The target was an alkylphosphonate utilization protein from Bdellovibrionota.

Target sequence: MSEQNHNCPECNSSNTYPDGNMWACPECFHEWNPQAQDNPGDSTSSSESTPAFLDANGVPLSTGDTVATTKDLKMGKDTIKSGTKVKNIRLLDDPVDGHDIACKLPGHGSIYLKCSVVKKLS

Starting nanobody, numbered sequentially along the chain: EVQLVESGGGLVQPGGSLRLSCTTSTSIRSFVEVGWYRQAPGKQRELVASIMGADWTEYADSMKGRFTISRDNARNTVFLEMNNLTTEDTAVYYCNAQSNYAYYDSYDYWGQGTQVTVSS

Co-folded model of the target and the binder:
Amino acid sequence: MSEQNHNCPECNSSNTYPDGNMWACPECFHEWNPQAQDNPGDSTSSSESTPAFLDANGVPLSTGDTVATTKDLKMGKDTIKSGTKVKNIRLLDDPVDGHDIACKLPGHGSIYLKCSVVKKLS
Amino acid sequence: EVQLVESGGGLVQPGGSLRLSCTTSTSIRSFVEVGWYRQAPGKQRELVASIMGADWTEYADSMKGRFTISRDNARNTVFLEMNNLTTEDTAVYYCNAQSNYAYYDSYDYWGQGTQVTVSS
């Protein structure tokens, strides 16, 4: 049943549905972007030994860095404005649905972000 | 529907220890932050401890050194180890789980609470 290749990666539910550019699971409320996770033209059975943590400009990031958001980021009914400084980020070796930055942001709480929407502040 | 079930509460003597558990009905890995809050009679609910990812912990000042939060993604469970308890720790303890990703809807879930009573 290859038609169900969008099963929820967390609970393996087949009841998933598309929501804009993302997929969502009504069982565990997990959302993911299958296009961002999968480029099958390259062999995925060969391990990618070093995850690339590159900011929006291709600059390497490290845990503890300070970054700024490069665009407005929507989070449900909230919006994190472009240029918002995010201190003391933590990189996730095991990203959750393509999100590889953990951060705590005053006024917005604890958030997972993607490296592609931030820039390193030197 | 996501459900959080707390356990491990009860009656303990001052100076004693308890281990609270909170088990989720779905994968706990999918939550950005999981934590414990408490509410004593006549008081506001307050943060006790939270954990983000594998080891990014935060504790209320009065709990530092006495309480330890941890998570076990394989068991879908978060733990709160409470040591050196005093009567001031008597409260209902609530598990909280948050799903707060950029470009996703935000969700906030609470358990029913487990009573902790510290009395000699």
């Amino acid at each position: 049943m290859s038609e169900q290749n969008h099963n929820c990666p967390e609970c393996n539910s087949s009841n998933t549905y598309p929501d804009g550019n993302m997929w969502a699971c009504p069982e565990c409320f997990h959302e993911w972007n299958p296009q961002a996770q999968d480029n099958p033209g390259d062999s995925t059975s060969s391990s990618e030994s070093t995850p690339a943590f590159l900011d929006a400009n291709g600059v390497p990031l490290s845990t503890g860095d300070t970054v700024a958001t490069t665009k407005d980021l929507k989070m449900g009914k909230d919006t994190i404005k472009s240029g918002t400084k995010v201190k003391n980020i933590r990189l996730l070796d095991d990203p959750v649905d393509g999100h590889d930055i953990a951060c705590k942001l005053p006024g917005h709480g604890s958030i997972y972000l993607k490296c592609s929407v931030v820039k390193k502040l030197s | 529907e996501v459900q959080l079930v707390e356990s491990g509460g009860g009656l303990v003597q001052p100076g004693g220890s308890l281990r609270l558990s909170c088990t989720t009905s779905t994968s706990i890995r999918s939550f950005v932050e999981v934590g414990w809050y408490r509410q004593a009679p006549g008081k506001q609910r307050e943060l006790v401890a939270s954990i983000m990812g594998a080891d990014w912990t935060e504790y209320a000042d009065s709990m530092k050194g006495r309480f330890t939060i941890s998570r076990d993604n394989a068991r879908n469970t978060v733990f709160l180890e409470m040591n050196n308890l005093t009567t001031e720790d008597t409260a209902v303890y609530y598990c909280n789980a948050q799903s707060n990703y950029a470009y996703y809807d935000s969700y906030d879930y609470w358990g029913q609470g487990t009573q902790v009573t510290v009395s000699s």

All structures and binding outcomes described here were computed, not measured.

The first design applied N100F/S106D to CDR3 of the starting nanobody, the initial baseline. Binder Asn100 had touched target Met75 and hydrogen-bonded to the backbone of Ser110 and Tyr112, while binder Ser106 had grazed target Met75 and Gly76. With both edits in place, predicted binding was weaker, and they were dropped. No reliable pose emerged to show why.

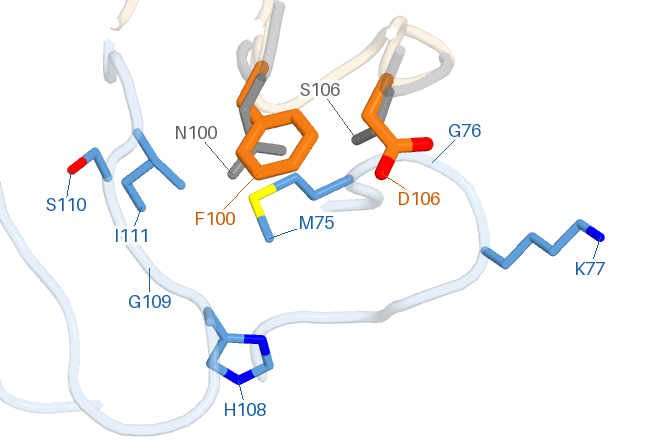
N100F/S106D near target Met75, Gly76 and Ser110, with old side chains gray, new ones orange and target residues blue. These views use one predicted model apiece and draw its polar contacts as dashes; the text goes by what most predictions agree on, which may be fewer bonds.

Next came R29F/W56S/D105H. Binder Arg29 had formed a salt bridge with target Asp94, Trp56 had rested on target Arg90 and Ala102 through Lys104, and Asp105 had brushed target Gly76. The takeaway was that modelled binding deteriorated, so the baseline stood. The pose was uncertain, and no single edit could be blamed.

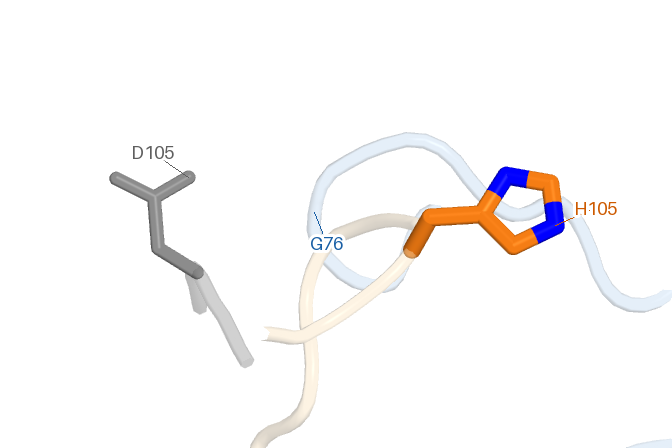
D105H beside target Gly76, overlaid on the earlier pose.

Y101F removed the hydroxyl from binder Tyr101, a CDR3 residue lying against target Val96, His99 and Tyr112. This variant was expected to bind more tightly and became the baseline. Phe101 kept the same neighbors, while binder Tyr103 lost a hydrogen bond to the backbone of target Asp72. These contacts did not explain the gain.

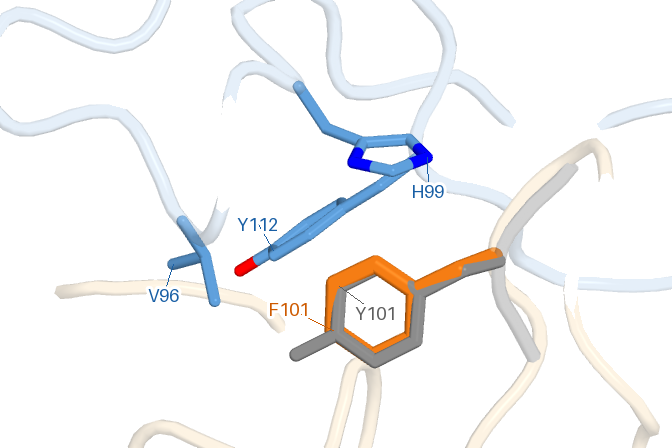
Y101F among target Val96, His99 and Tyr112.

In CDR2, M52Q replaced binder Met52, which had spanned the target strand segments Ala102 to Lys104 and Ser110 to Tyr112. With glutamine there, computed binding fell below the baseline, and methionine stayed. The variant could not be placed reliably, but a polar amide probably suited this surface less than a flexible hydrophobic chain.

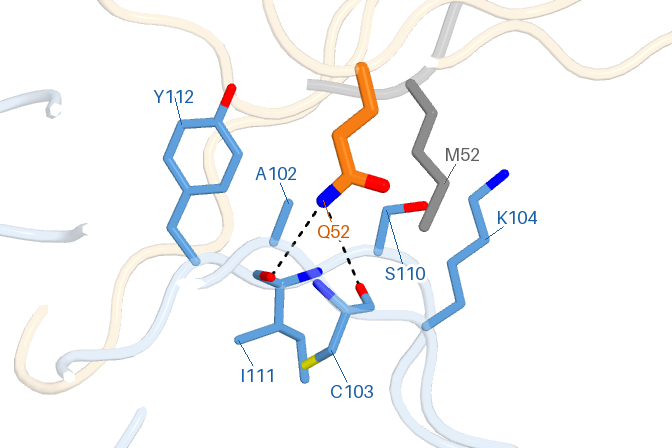
M52Q against target Ala102 to Lys104 and Ser110 to Tyr112.

Y104R/D105P changed adjacent CDR3 positions. Binder Tyr104 had touched target His99 and hydrogen-bonded to Asp97 and the Gly76 backbone, while binder Asp105 had made little contact. Predicted binding improved, and both edits were kept. Arg104 formed a salt bridge with target Asp97 and met target Phe29, and binder Ala102 reached target Leu73. Charge pairing plausibly helped, though Pro105, which hardly touched the target, may also have stiffened the loop.

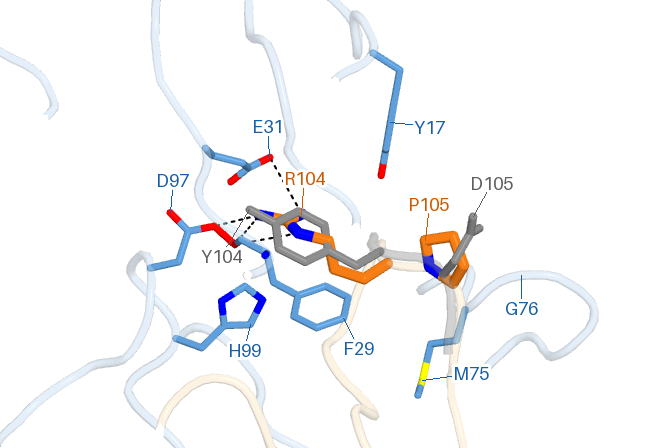
Y104R/D105P near target Phe29, Gly76 and Asp97, with the old binder overlaid on the new pose.

G53V/Y103D followed. In CDR2, binder Gly53 had hydrogen-bonded through its backbone to target Tyr112, while binder Tyr103 had engaged target Asp72, Leu73 and Lys74. The variant was predicted to bind more tightly than the baseline and replaced it. Val53 nestled against target Leu92 and Tyr112, and Asp103 hydrogen-bonded to target His99. Either the added hydrophobic packing or the new polar contact could have been responsible.

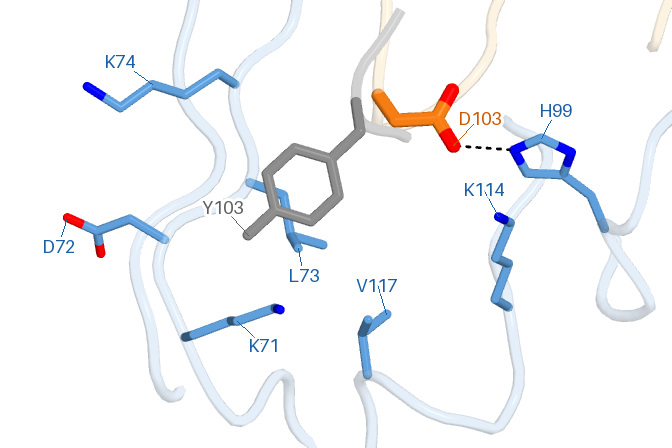
Y103D with target Asp72, Leu73, Lys74 and His99.

R29H altered CDR1, where binder Arg29 had paired with target Asp94 and touched Val96. With histidine in place, modelled binding was weaker, so arginine remained. His29 still met target Val96 and kept a backbone hydrogen bond to target Tyr112, but lost Asp94. A shorter, mostly neutral side chain apparently could not replace the salt bridge.

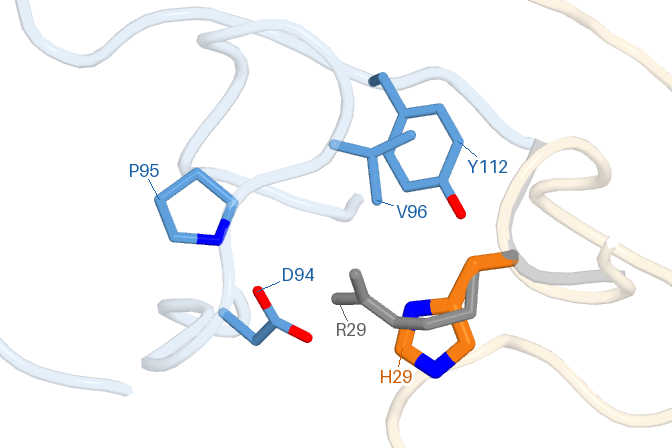
R29H near target Asp94, Val96 and Tyr112.

F101Y restored the hydroxyl to the binder ring resting on target Val96, His99 and Tyr112. Here, predicted binding held steady, and the baseline kept Phe101. Tyrosine had the same partners, although binder Trp56 and Asn100 lost some contacts. The earlier advantage of phenylalanine seemed to depend on the surrounding sequence.

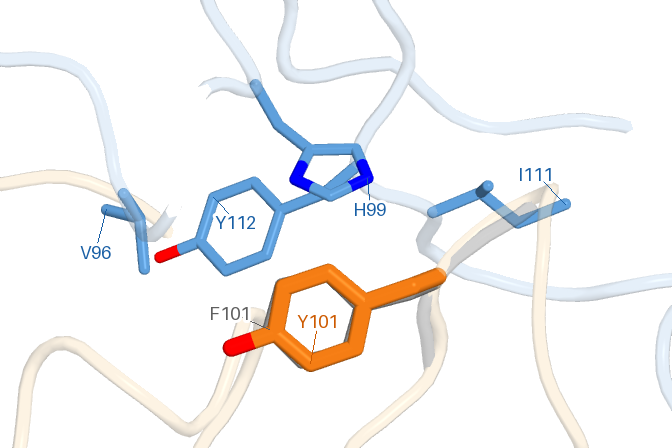
F101Y beside target Val96, His99 and Tyr112.

Q98L changed binder Gln98, a CDR3 residue with no persistent target contact. The variant was expected to bind more tightly and was carried forward. Leu98 settled against target Ser110, while binder Asn100 stopped packing there. Leucine may have covered this part of the strand better than a polar amide.

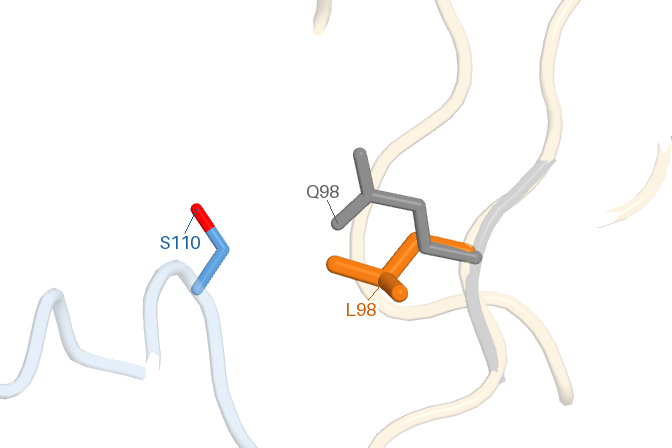
Q98L next to target Ser110.

S30R/W56Q/S99E involved all three CDRs. Binder Ser30 had skimmed target Val96 and Tyr112, Trp56 had leaned on target Arg90 and Lys104, and Ser99 had lacked a steady partner. With these edits, computed binding was stronger, giving a new baseline. Gln56 retained only Arg90, Arg30 remained peripheral, and Glu99 found no stable contact, so the interface offered no clear explanation.

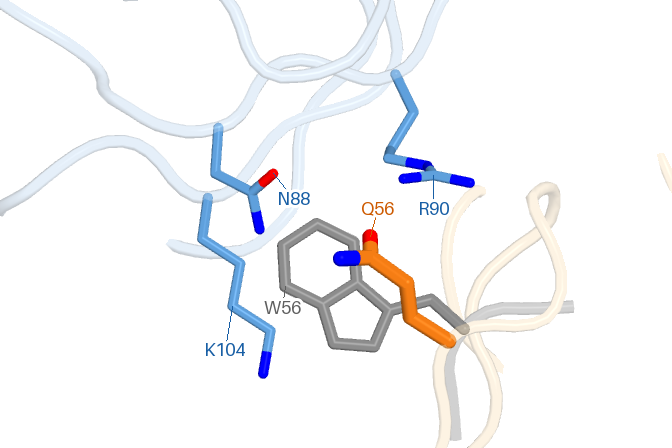
W56Q with target Asn88, Arg90 and Lys104.

F101M/D103N/R104L reworked CDR3. Binder Phe101 had sat against target Val96, His99 and Tyr112, Asp103 had hydrogen-bonded to target His99, and Arg104 had paired with target Asp97. Predicted binding deteriorated sharply, and the edits were discarded. Met101 traded Val96 for Asp97, Asn103 shifted to target Leu73 and Lys74, and Leu104 made only glancing contact. Losing the ring and both polar interactions together was the likely cause.

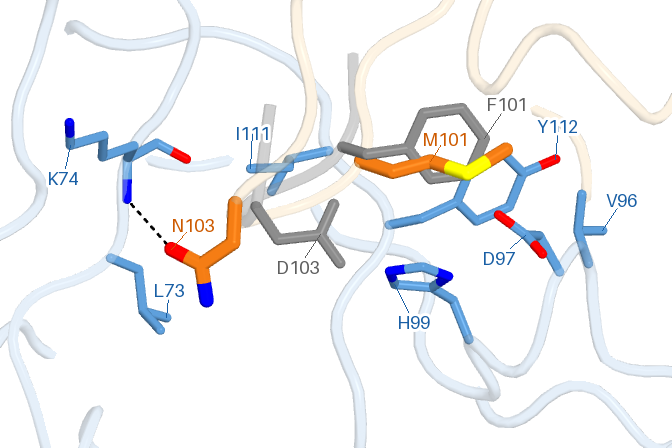
F101M/D103N among target Leu73, Lys74, Val96, His99 and Tyr112.

R30K/N100G edited the binder's peripheral Arg30 along with Asn100, which had touched target Ile111 and hydrogen-bonded to the backbone of His108, Ser110 and Tyr112. The variant was expected to bind far less tightly and was set aside. Lys30 stayed peripheral, while Gly100 kept only the backbone pairing with Tyr112. The missing amide and glycine's flexibility probably mattered most, though neither edit was tested alone.

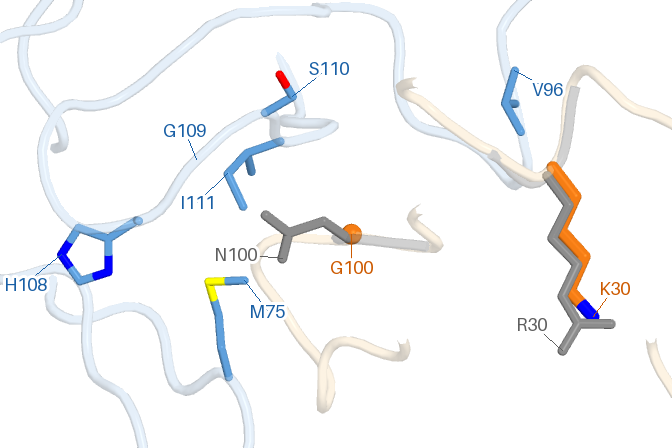
R30K/N100G near target Val96, His108, Ser110 and Ile111.

A102F enlarged binder Ala102, which had contacted target Ile111 and Leu113 and paired with the backbone of Tyr112. With phenylalanine in place, modelled binding was about the same, so alanine stayed. Phe102 kept that pairing and reached target Leu73, His99, Lys114 and Val117. However, it left Ile111, and binder Pro105 lost target Met75, perhaps cancelling any gain.

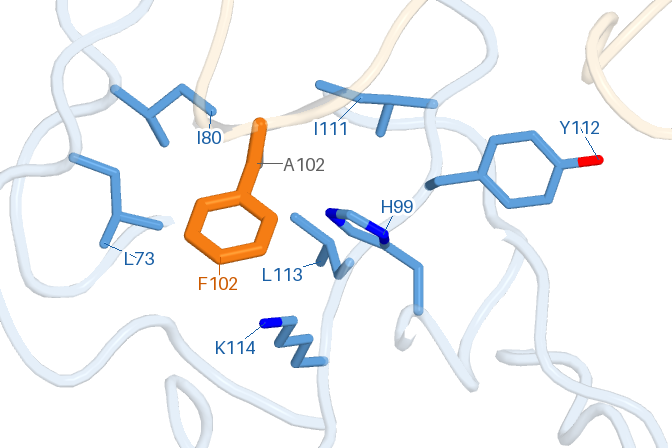
A102F among target Leu73, His99, Leu113 and Lys114.

F101Y was then tried on the updated baseline, where binder Phe101 still lay against target Val96, His99 and Tyr112. The takeaway was again unchanged predicted binding, and Phe101 was retained. Tyrosine made the same contacts, suggesting that the shared ring did the work.

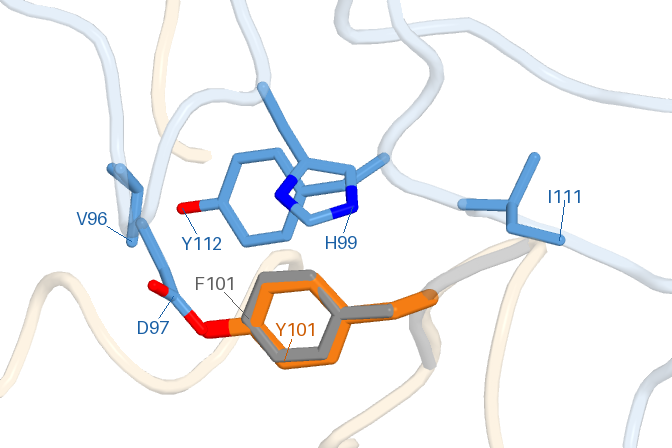
F101Y with target Val96, Asp97, His99 and Tyr112.

R104Y returned binder Arg104, the salt-bridge partner of target Asp97, to tyrosine. This variant was predicted to bind less tightly and was not kept. Tyr104 offered Asp97 only a hydrogen bond, and a new salt bridge from binder Asp103 to target Lys114 apparently did not compensate. Because Pro105 was unchanged, this supported a contribution from arginine itself.

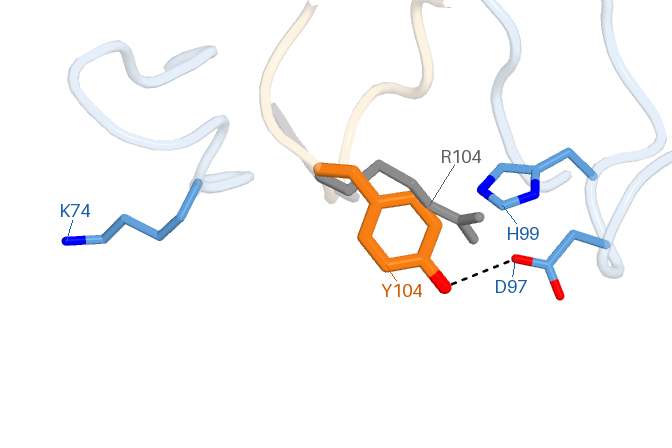
R104Y near target Lys74, Asp97 and His99, with the old binder overlaid on the new pose.

The best design carried S30R/G53V/W56Q/Q98L/S99E/Y101F/Y103D/Y104R/D105P. It had a confidently modelled interface and was predicted to bind far better than the starting nanobody.

Final sequence: EVQLVESGGGLVQPGGSLRLSCTTSTSIRRFVEVGWYRQAPGKQRELVASIMVADQTEYADSMKGRFTISRDNARNTVFLEMNNLTTEDTAVYYCNALENFADRPSYDYWGQGTQVTVSS

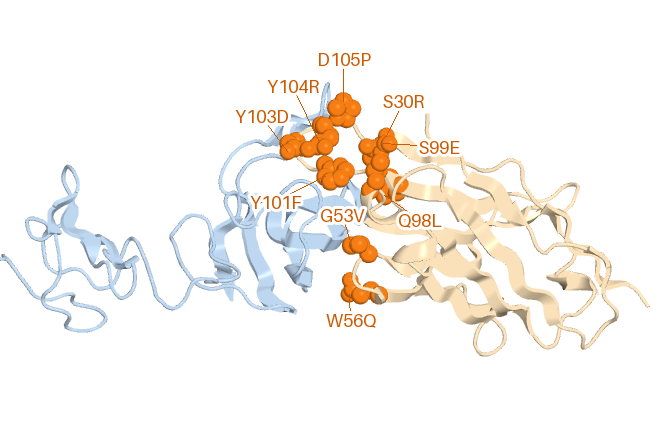
The final complex, with the target pale blue, the binder pale orange and side chains changed from the start as orange spheres.

Overall, the predictions favored a CDR3 that paired with the backbone of target Tyr112 through binder positions 100 and 102. Asn100 added hydrogen bonds along that strand, and an aromatic ring at 101 covered target Val96, His99 and Tyr112. Arginines at binder positions 29 and 104 suited the target's acidic loop residues Asp94 and Asp97. Hydrophobic Met52 and Leu98 were favored against the target's strands, while Val53 and Asp103 were supported only as a pair.

The predictions argued against glutamine at binder position 52, replacing either of those arginines, and combinations that removed Asn100. Extra bulk at binder position 102 brought no expected benefit.